# Editing a nanobody against a Daphnia RGS domain-containing protein

The target, a Daphnia RGS domain-containing protein, possibly a single domain of it: MRILNIKSGFLRRRISESPLSTRPQPEEAQKWAESFAVLMASKYGSSLYRAFLLREFSNENLEFWLAVEEYKNSKPQKMAAKAQQIYNDFVAVQASKEVNLDSETRLITLTNVQSNNPDQHVFDRAQRRIQHMMERDSYLRFLQSELFLELVRNERCSASTS

The starting nanobody, numbered sequentially along its chain: QVQLVESGGALVQPGGSLRLSCAASGFILRTYKTRWYRQAPGKEREWVAGIRSSSGETKYEDSVKGRFTISRDDARNTVYLQMNSLKPEDTAVYYCAKDGRPSSEPYGTYWGQGTQVTVSS

All structures and binding changes here are computed predictions, not laboratory measurements.

## Gly50 to Ile and Ile51 to Trp

The predicted effect of Gly50 to Ile and Ile51 to Trp on binding is strongly unfavorable. Both original residues lie in the binder's second binding loop, CDR2, and graze target Phe57. The candidate cannot be placed reliably on the target, perhaps because the added bulk crowds this patch or distorts the loop.

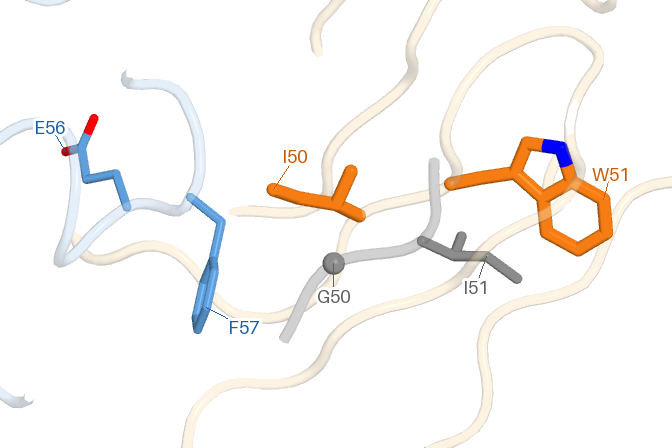
Gly50 to Ile and Ile51 to Trp, with old side chains gray, new ones orange, and target Glu56 and Phe57 blue. In every panel, a dashed line is a polar contact in that particular model; a bond that most other predictions lack is treated as absent in the text.

## Tyr32 to Ile and Asp99 to Glu

Consider Tyr32 to Ile in CDR1 and Asp99 to Glu in CDR3: together they help predicted binding. Position 32 still skims target Asn100, while binder Arg101 stops resting against it. Asp99 also only skims Asn100, but glutamate, one carbon longer, lies against target Met133. That reach may explain the gain, though either edit could contribute. This candidate becomes the running best.

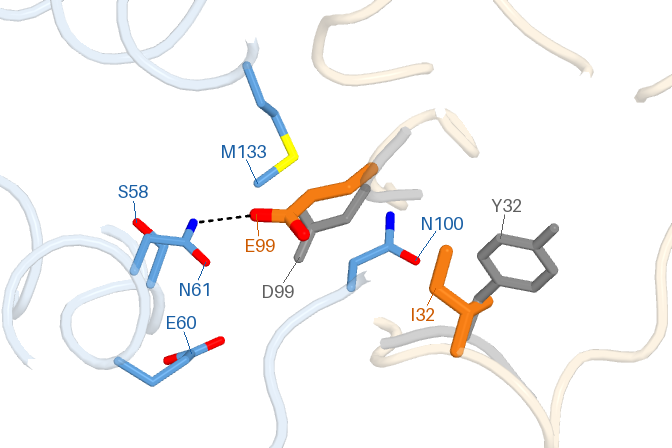
Tyr32 to Ile and Asp99 to Glu, with target Glu60, Asn100 and Met133.

## Arg52 to Ser and Arg101 to Ile

After Arg52 to Ser and Arg101 to Ile, the binder is expected to bind far more loosely, and its placement becomes uncertain. In the running best, Arg52 of CDR2 lies against target Phe57 and forms a salt bridge with target Glu60, whereas Arg101 hardly meets the target. Serine has neither arginine's reach nor its charge, making position 52 the likelier cause.

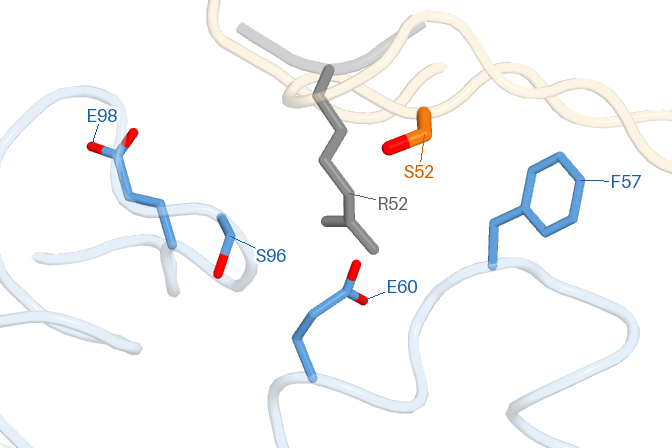
Arg52 to Ser, with target Phe57 and Glu60.

## Pro102 to Ile and Glu105 to Asp

With Pro102 to Ile and Glu105 to Asp in CDR3, modelled binding is compromised. Pro102 rests against target Arg129, but isoleucine finds no lasting partner, and position 105 has none in either form. Proline also restricts the backbone, so its removal may cost loop shape as well as contact.

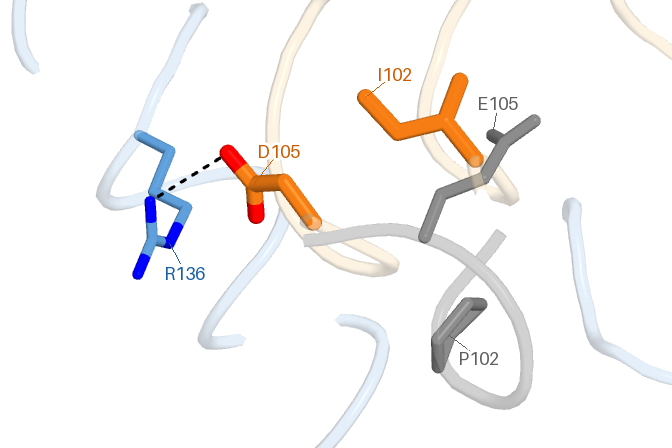
Pro102 to Ile and Glu105 to Asp, with target Arg136 and the old binder overlaid on the new pose.

## Gly50 to Glu and Gly108 to Leu

Applied to the running best, Gly50 to Glu and Gly108 to Leu strongly disfavor predicted binding. The glycines brush target Phe57 and Asp137, respectively, and their replacement leaves no dependable pose. This second setback involving a larger residue at 50 suggests that space there is tight.

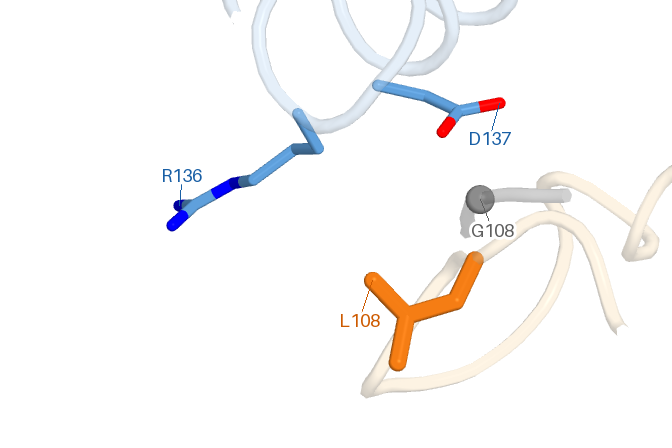
Gly108 to Leu, with target Arg136 and Asp137.

## Glu57 to Thr and Glu99 to Met

The edits are Glu57 to Thr and Glu99 to Met, and the predicted hold is looser. Binder position 57, in CDR2, trades a faint touch on target Ser96 for one on target Phe57. Met99 keeps the contact with target Met133 and adds Asp137. These contacts do not explain the loss, and show that touching more need not help.

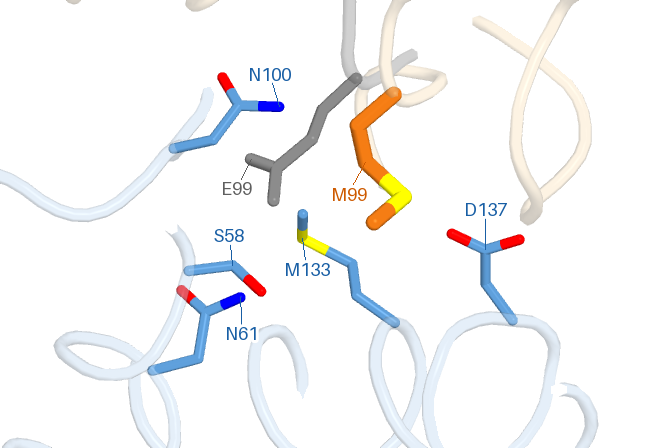
Glu99 to Met, with target Met133 and Asp137.

## Gly100 to Met and Gly108 to Ala

The computed effect of Gly100 to Met and Gly108 to Ala on binding is favorable. Met100 keeps the hydrogen bond to target Asn100, which uses the binder's backbone, and Ala108 lightly touches target Asn100 and Met133.

The pose shifts, bringing in CDR1: binder Arg30 gains a salt bridge with target Glu98, and binder Ile32 settles against target Glu98 and Asn100. This apparently outweighs losing binder Tyr107's contact with target Arg136 and binder Thr109's hydrogen bond to target Asp137. Both CDR3 edits are carried forward.

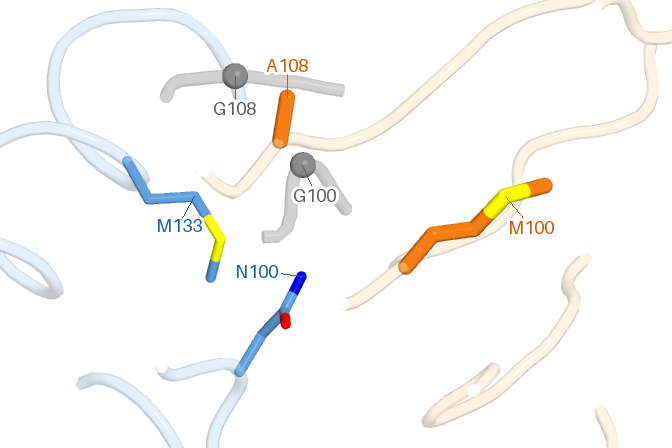
Gly100 to Met and Gly108 to Ala, with target Asn100 and Met133 and the old binder overlaid on the new pose.

## Lys59 to Val and Tyr107 to Glu

Take Lys59 to Val and Tyr107 to Glu: they badly hurt predicted binding. Lys59, in CDR2, hydrogen-bonds to the backbone of target Leu54 and leans on target Phe57. Tyr107, in CDR3, covers target Asn100, Arg129 and Met133. Valine lacks lysine's hydrogen-bonding tip, and glutamate is costly to bury. Either could matter, but no trustworthy pose emerges to tell.

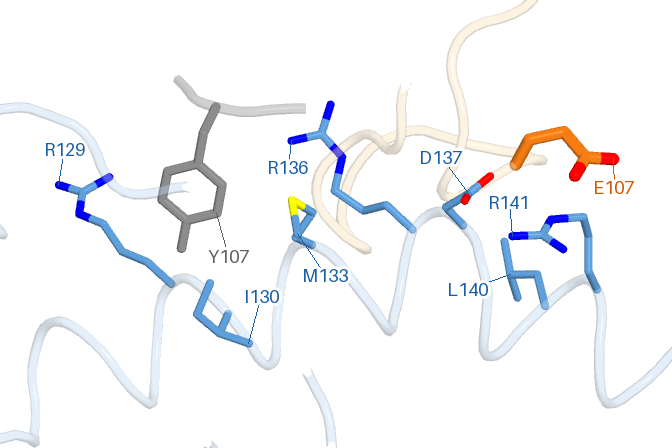
Tyr107 to Glu, overlaid on the earlier pose, with target Arg129 and Met133.

## Tyr107 to Val and Ala108 to Lys

After Tyr107 to Val and Ala108 to Lys, the binder is predicted to bind tighter. Val107 keeps target Asn100 but exchanges Arg129 and Met133 for the target's Leu101 and Asp102. Lys108, like alanine, only grazes target Asn100 and Met133. A compact nonpolar side chain at 107 may fit this target loop better, though the edits are not tested separately. Both join the running best.

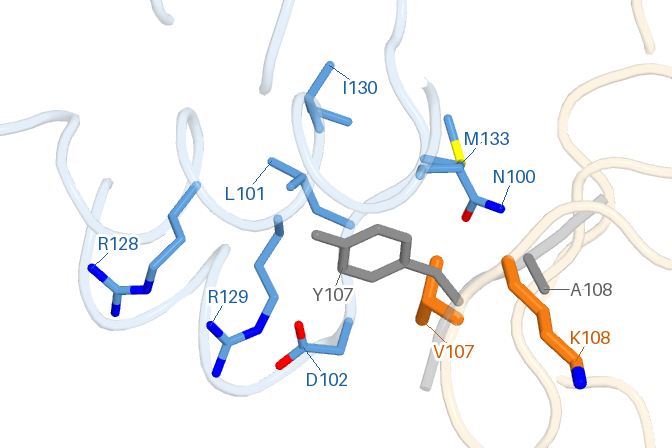
Tyr107 to Val and Ala108 to Lys, with target Asn100, Leu101, Asp102 and Met133.

## Lys33 to Tyr and Lys108 to Tyr

Making Lys33 to Tyr and Lys108 to Tyr is expected to compromise binding. In CDR1, Tyr33 preserves a hydrogen bond to the backbone of target Phe57 and lies against Phe57 and Ser58, but loses the salt bridge with target Glu60. Binder Arg35 also loses its bonds to target Glu56 and Ser58. Tyr108 gains a backbone hydrogen bond to target Asn100 and contact with target Arg136, seemingly too little to repay the disrupted polar network.

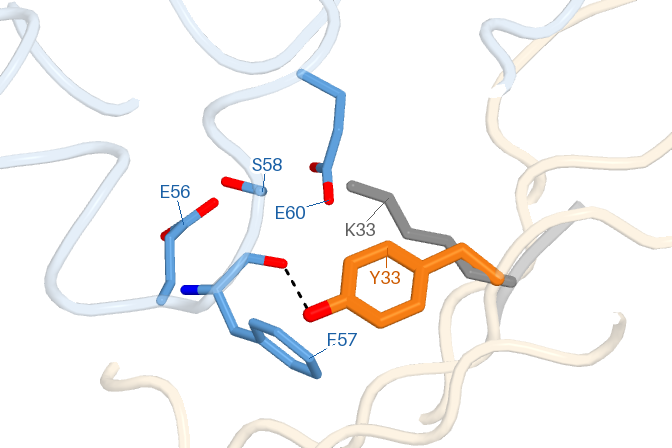
Lys33 to Tyr, with target Glu56, Phe57, Ser58 and Glu60.

## Ser54 to Ala and Glu57 to Ile

Applied together, Ser54 to Ala and Glu57 to Ile heavily disfavor modelled binding. These CDR2 residues sit against target Gln94 and Phe57, respectively, in the running best. Both edits remove polar groups, but the candidate's placement is too uncertain to show which matters.

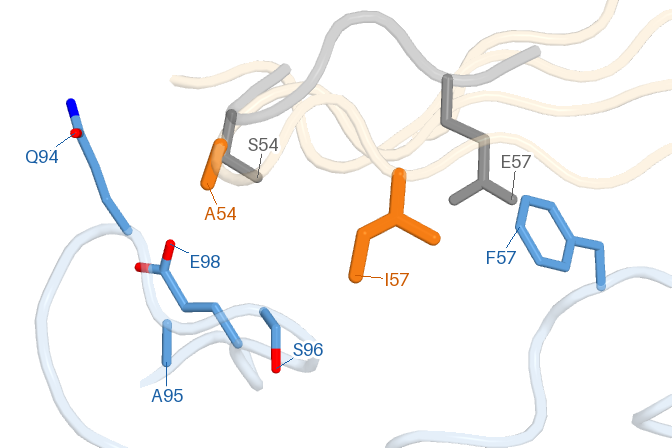
Ser54 to Ala and Glu57 to Ile, with target Phe57 and Gln94.

## Ser54 to Ala and Ser55 to Gly

The edits are Ser54 to Ala and Ser55 to Gly, and the predicted hold is about the same, so neither is kept. Ala54 still meets target Gln94, and position 55 remains without a steady partner. The Ser54 hydroxyl thus looks dispensable, pointing to Glu57 to Ile as the previous candidate's likelier problem.

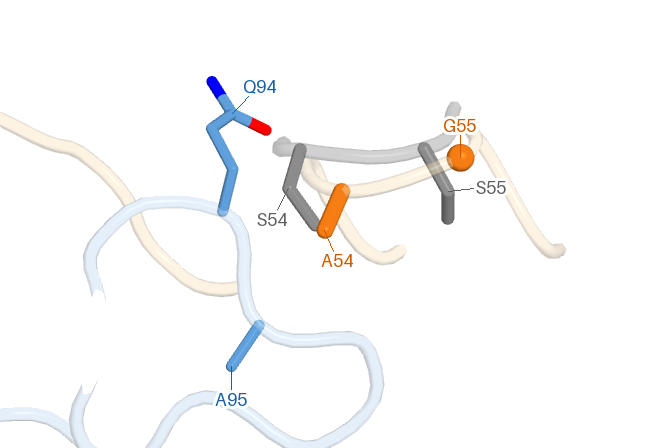
Ser54 to Ala and Ser55 to Gly, with target Gln94 and Ala95.

## Ile32 to Tyr and Arg52 to Asn

The predicted effect of Ile32 to Tyr and Arg52 to Asn on binding is very unfavorable, leaving no credible pose. Restoring tyrosine may disturb isoleucine's fit against target Glu98 and Asn100. Asparagine, short and neutral like the earlier serine, cannot replace Arg52's salt bridge with target Glu60.

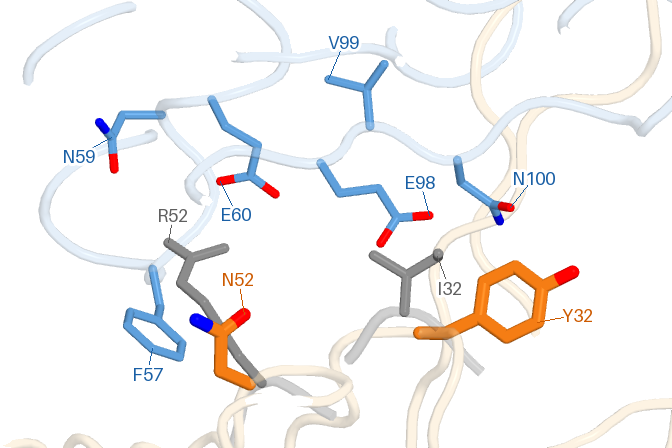
Ile32 to Tyr and Arg52 to Asn, overlaid on the earlier pose, with target Phe57, Glu60, Glu98 and Asn100.

## Gly50 to Ser and Arg101 to Lys

Consider Gly50 to Ser and Arg101 to Lys: they greatly hurt predicted binding, and the pose is unresolved. In the running best, Arg101 now hydrogen-bonds to the backbone of target Leu101 and rests on target Asp102. Lysine keeps the charge but lacks arginine's flat, branched tip. Alternatively, even serine may be too large beside target Phe57.

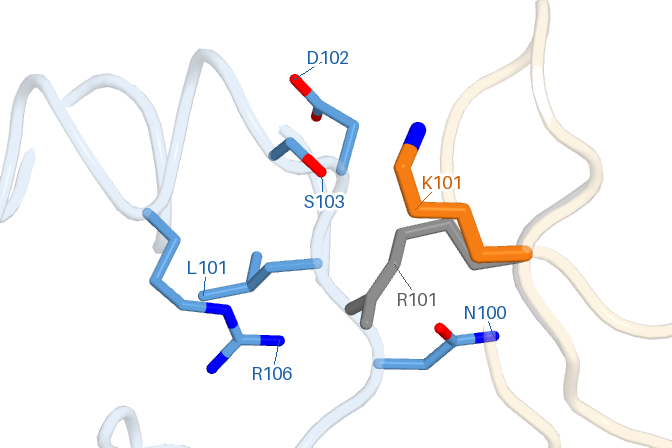
Arg101 to Lys, overlaid on the earlier pose, with target Leu101, Asp102 and Arg106.

## Ile32 to Ser and Arg101 to Trp

After Ile32 to Ser and Arg101 to Trp, the binder is expected to bind much more loosely. Ser32 retains only a glancing touch on target Glu98. Trp101 keeps the bond to target Leu101 and engages target Glu98 and Asn100, but leaves Asp102.

Elsewhere, binder Trp47 and Ser54 lose contact with target Phe57 and Gln94, respectively, and binder Arg30 approaches the like-charged target Arg106. These scattered costs may explain the drop, although binder Thr109 regains its bond to target Asp137.

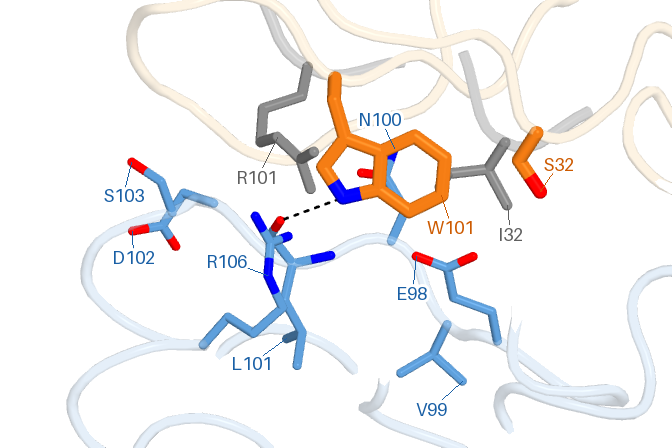
Ile32 to Ser and Arg101 to Trp, with target Glu98, Asn100, Leu101 and Asp102.

## Arg30 to Val and Arg52 to Asn

With Arg30 to Val and Arg52 to Asn, computed binding is severely compromised, and no convincing arrangement appears. The arginines form salt bridges with target Glu98 and Glu60, respectively. Neutral replacements can make neither, plausibly removing anchors from both CDR1 and CDR2.

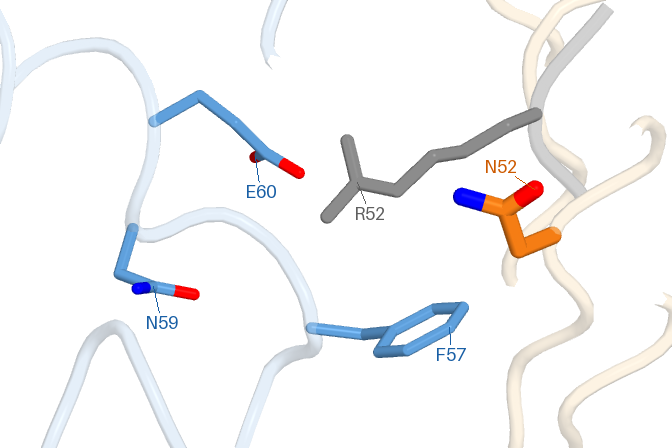
Arg52 to Asn, with target Phe57, Asn59 and Glu60.

## Ile32 to Pro and Ser53 to Tyr

Applied to the running best, Ile32 to Pro and Ser53 to Tyr sharply disfavor predicted binding. Pro32 stays against target Asn100 but loses Glu98, while position 53 makes no lasting contact before or after. So small a contact change hardly explains the drop, and altered loop shape may contribute.

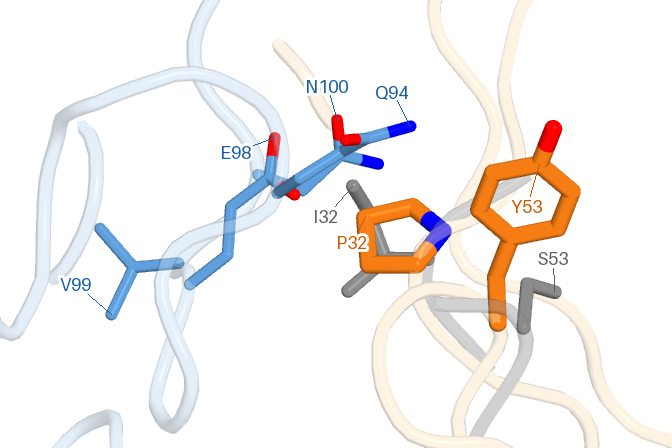
Ile32 to Pro and Ser53 to Tyr, with target Gln94, Glu98 and Asn100.

## What this target wants from a binder

The overall best carries Tyr32 to Ile, Asp99 to Glu, Gly100 to Met, Tyr107 to Val and Gly108 to Lys, by way of alanine. Its interface is confidently modelled, and its predicted binding is far better than the starting design's.

Its sequence: QVQLVESGGALVQPGGSLRLSCAASGFILRTIKTRWYRQAPGKEREWVAGIRSSSGETKYEDSVKGRFTISRDDARNTVYLQMNSLKPEDTAVYYCAKEMRPSSEPVKTYWGQGTQVTVSS

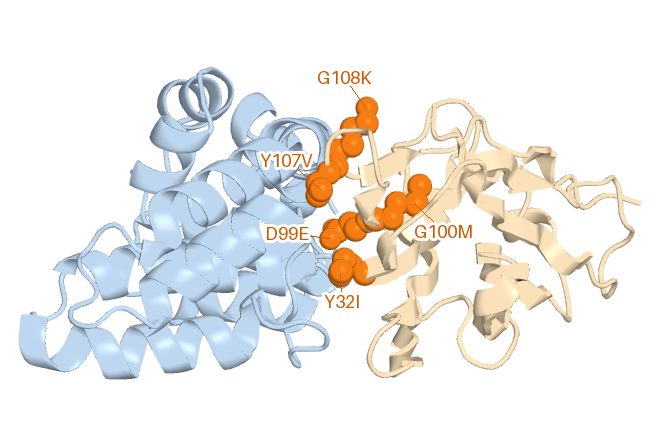
The final complex, with the target pale blue, the binder pale orange and side chains that differ from the start as orange spheres.

The predictions favor long, positive binder side chains facing the target's glutamates: Arg30 at Glu98, Arg35 at Glu56, and Lys33 and Arg52 at Glu60. They also favor surrounding target Phe57 with binder Trp47, Arg52, Glu57 and Lys59, leaving glycine at 50. The binder's framework aromatics Tyr37 and Trp111, never edited, hydrogen-bond to target Glu56 and Asp137, respectively.

Along the target loop from Glu98 to Asp102, the favored binder offers branched nonpolar residues at 32 and 107, a backbone hydrogen bond from 100 and arginine at 101.

Because every candidate pairs two edits, these preferences remain inferences. The predictions argue against enlarging binder Gly50, neutralizing Lys33, Arg52 or Glu57, replacing Arg101, and trading a salt bridge for extra surface contact.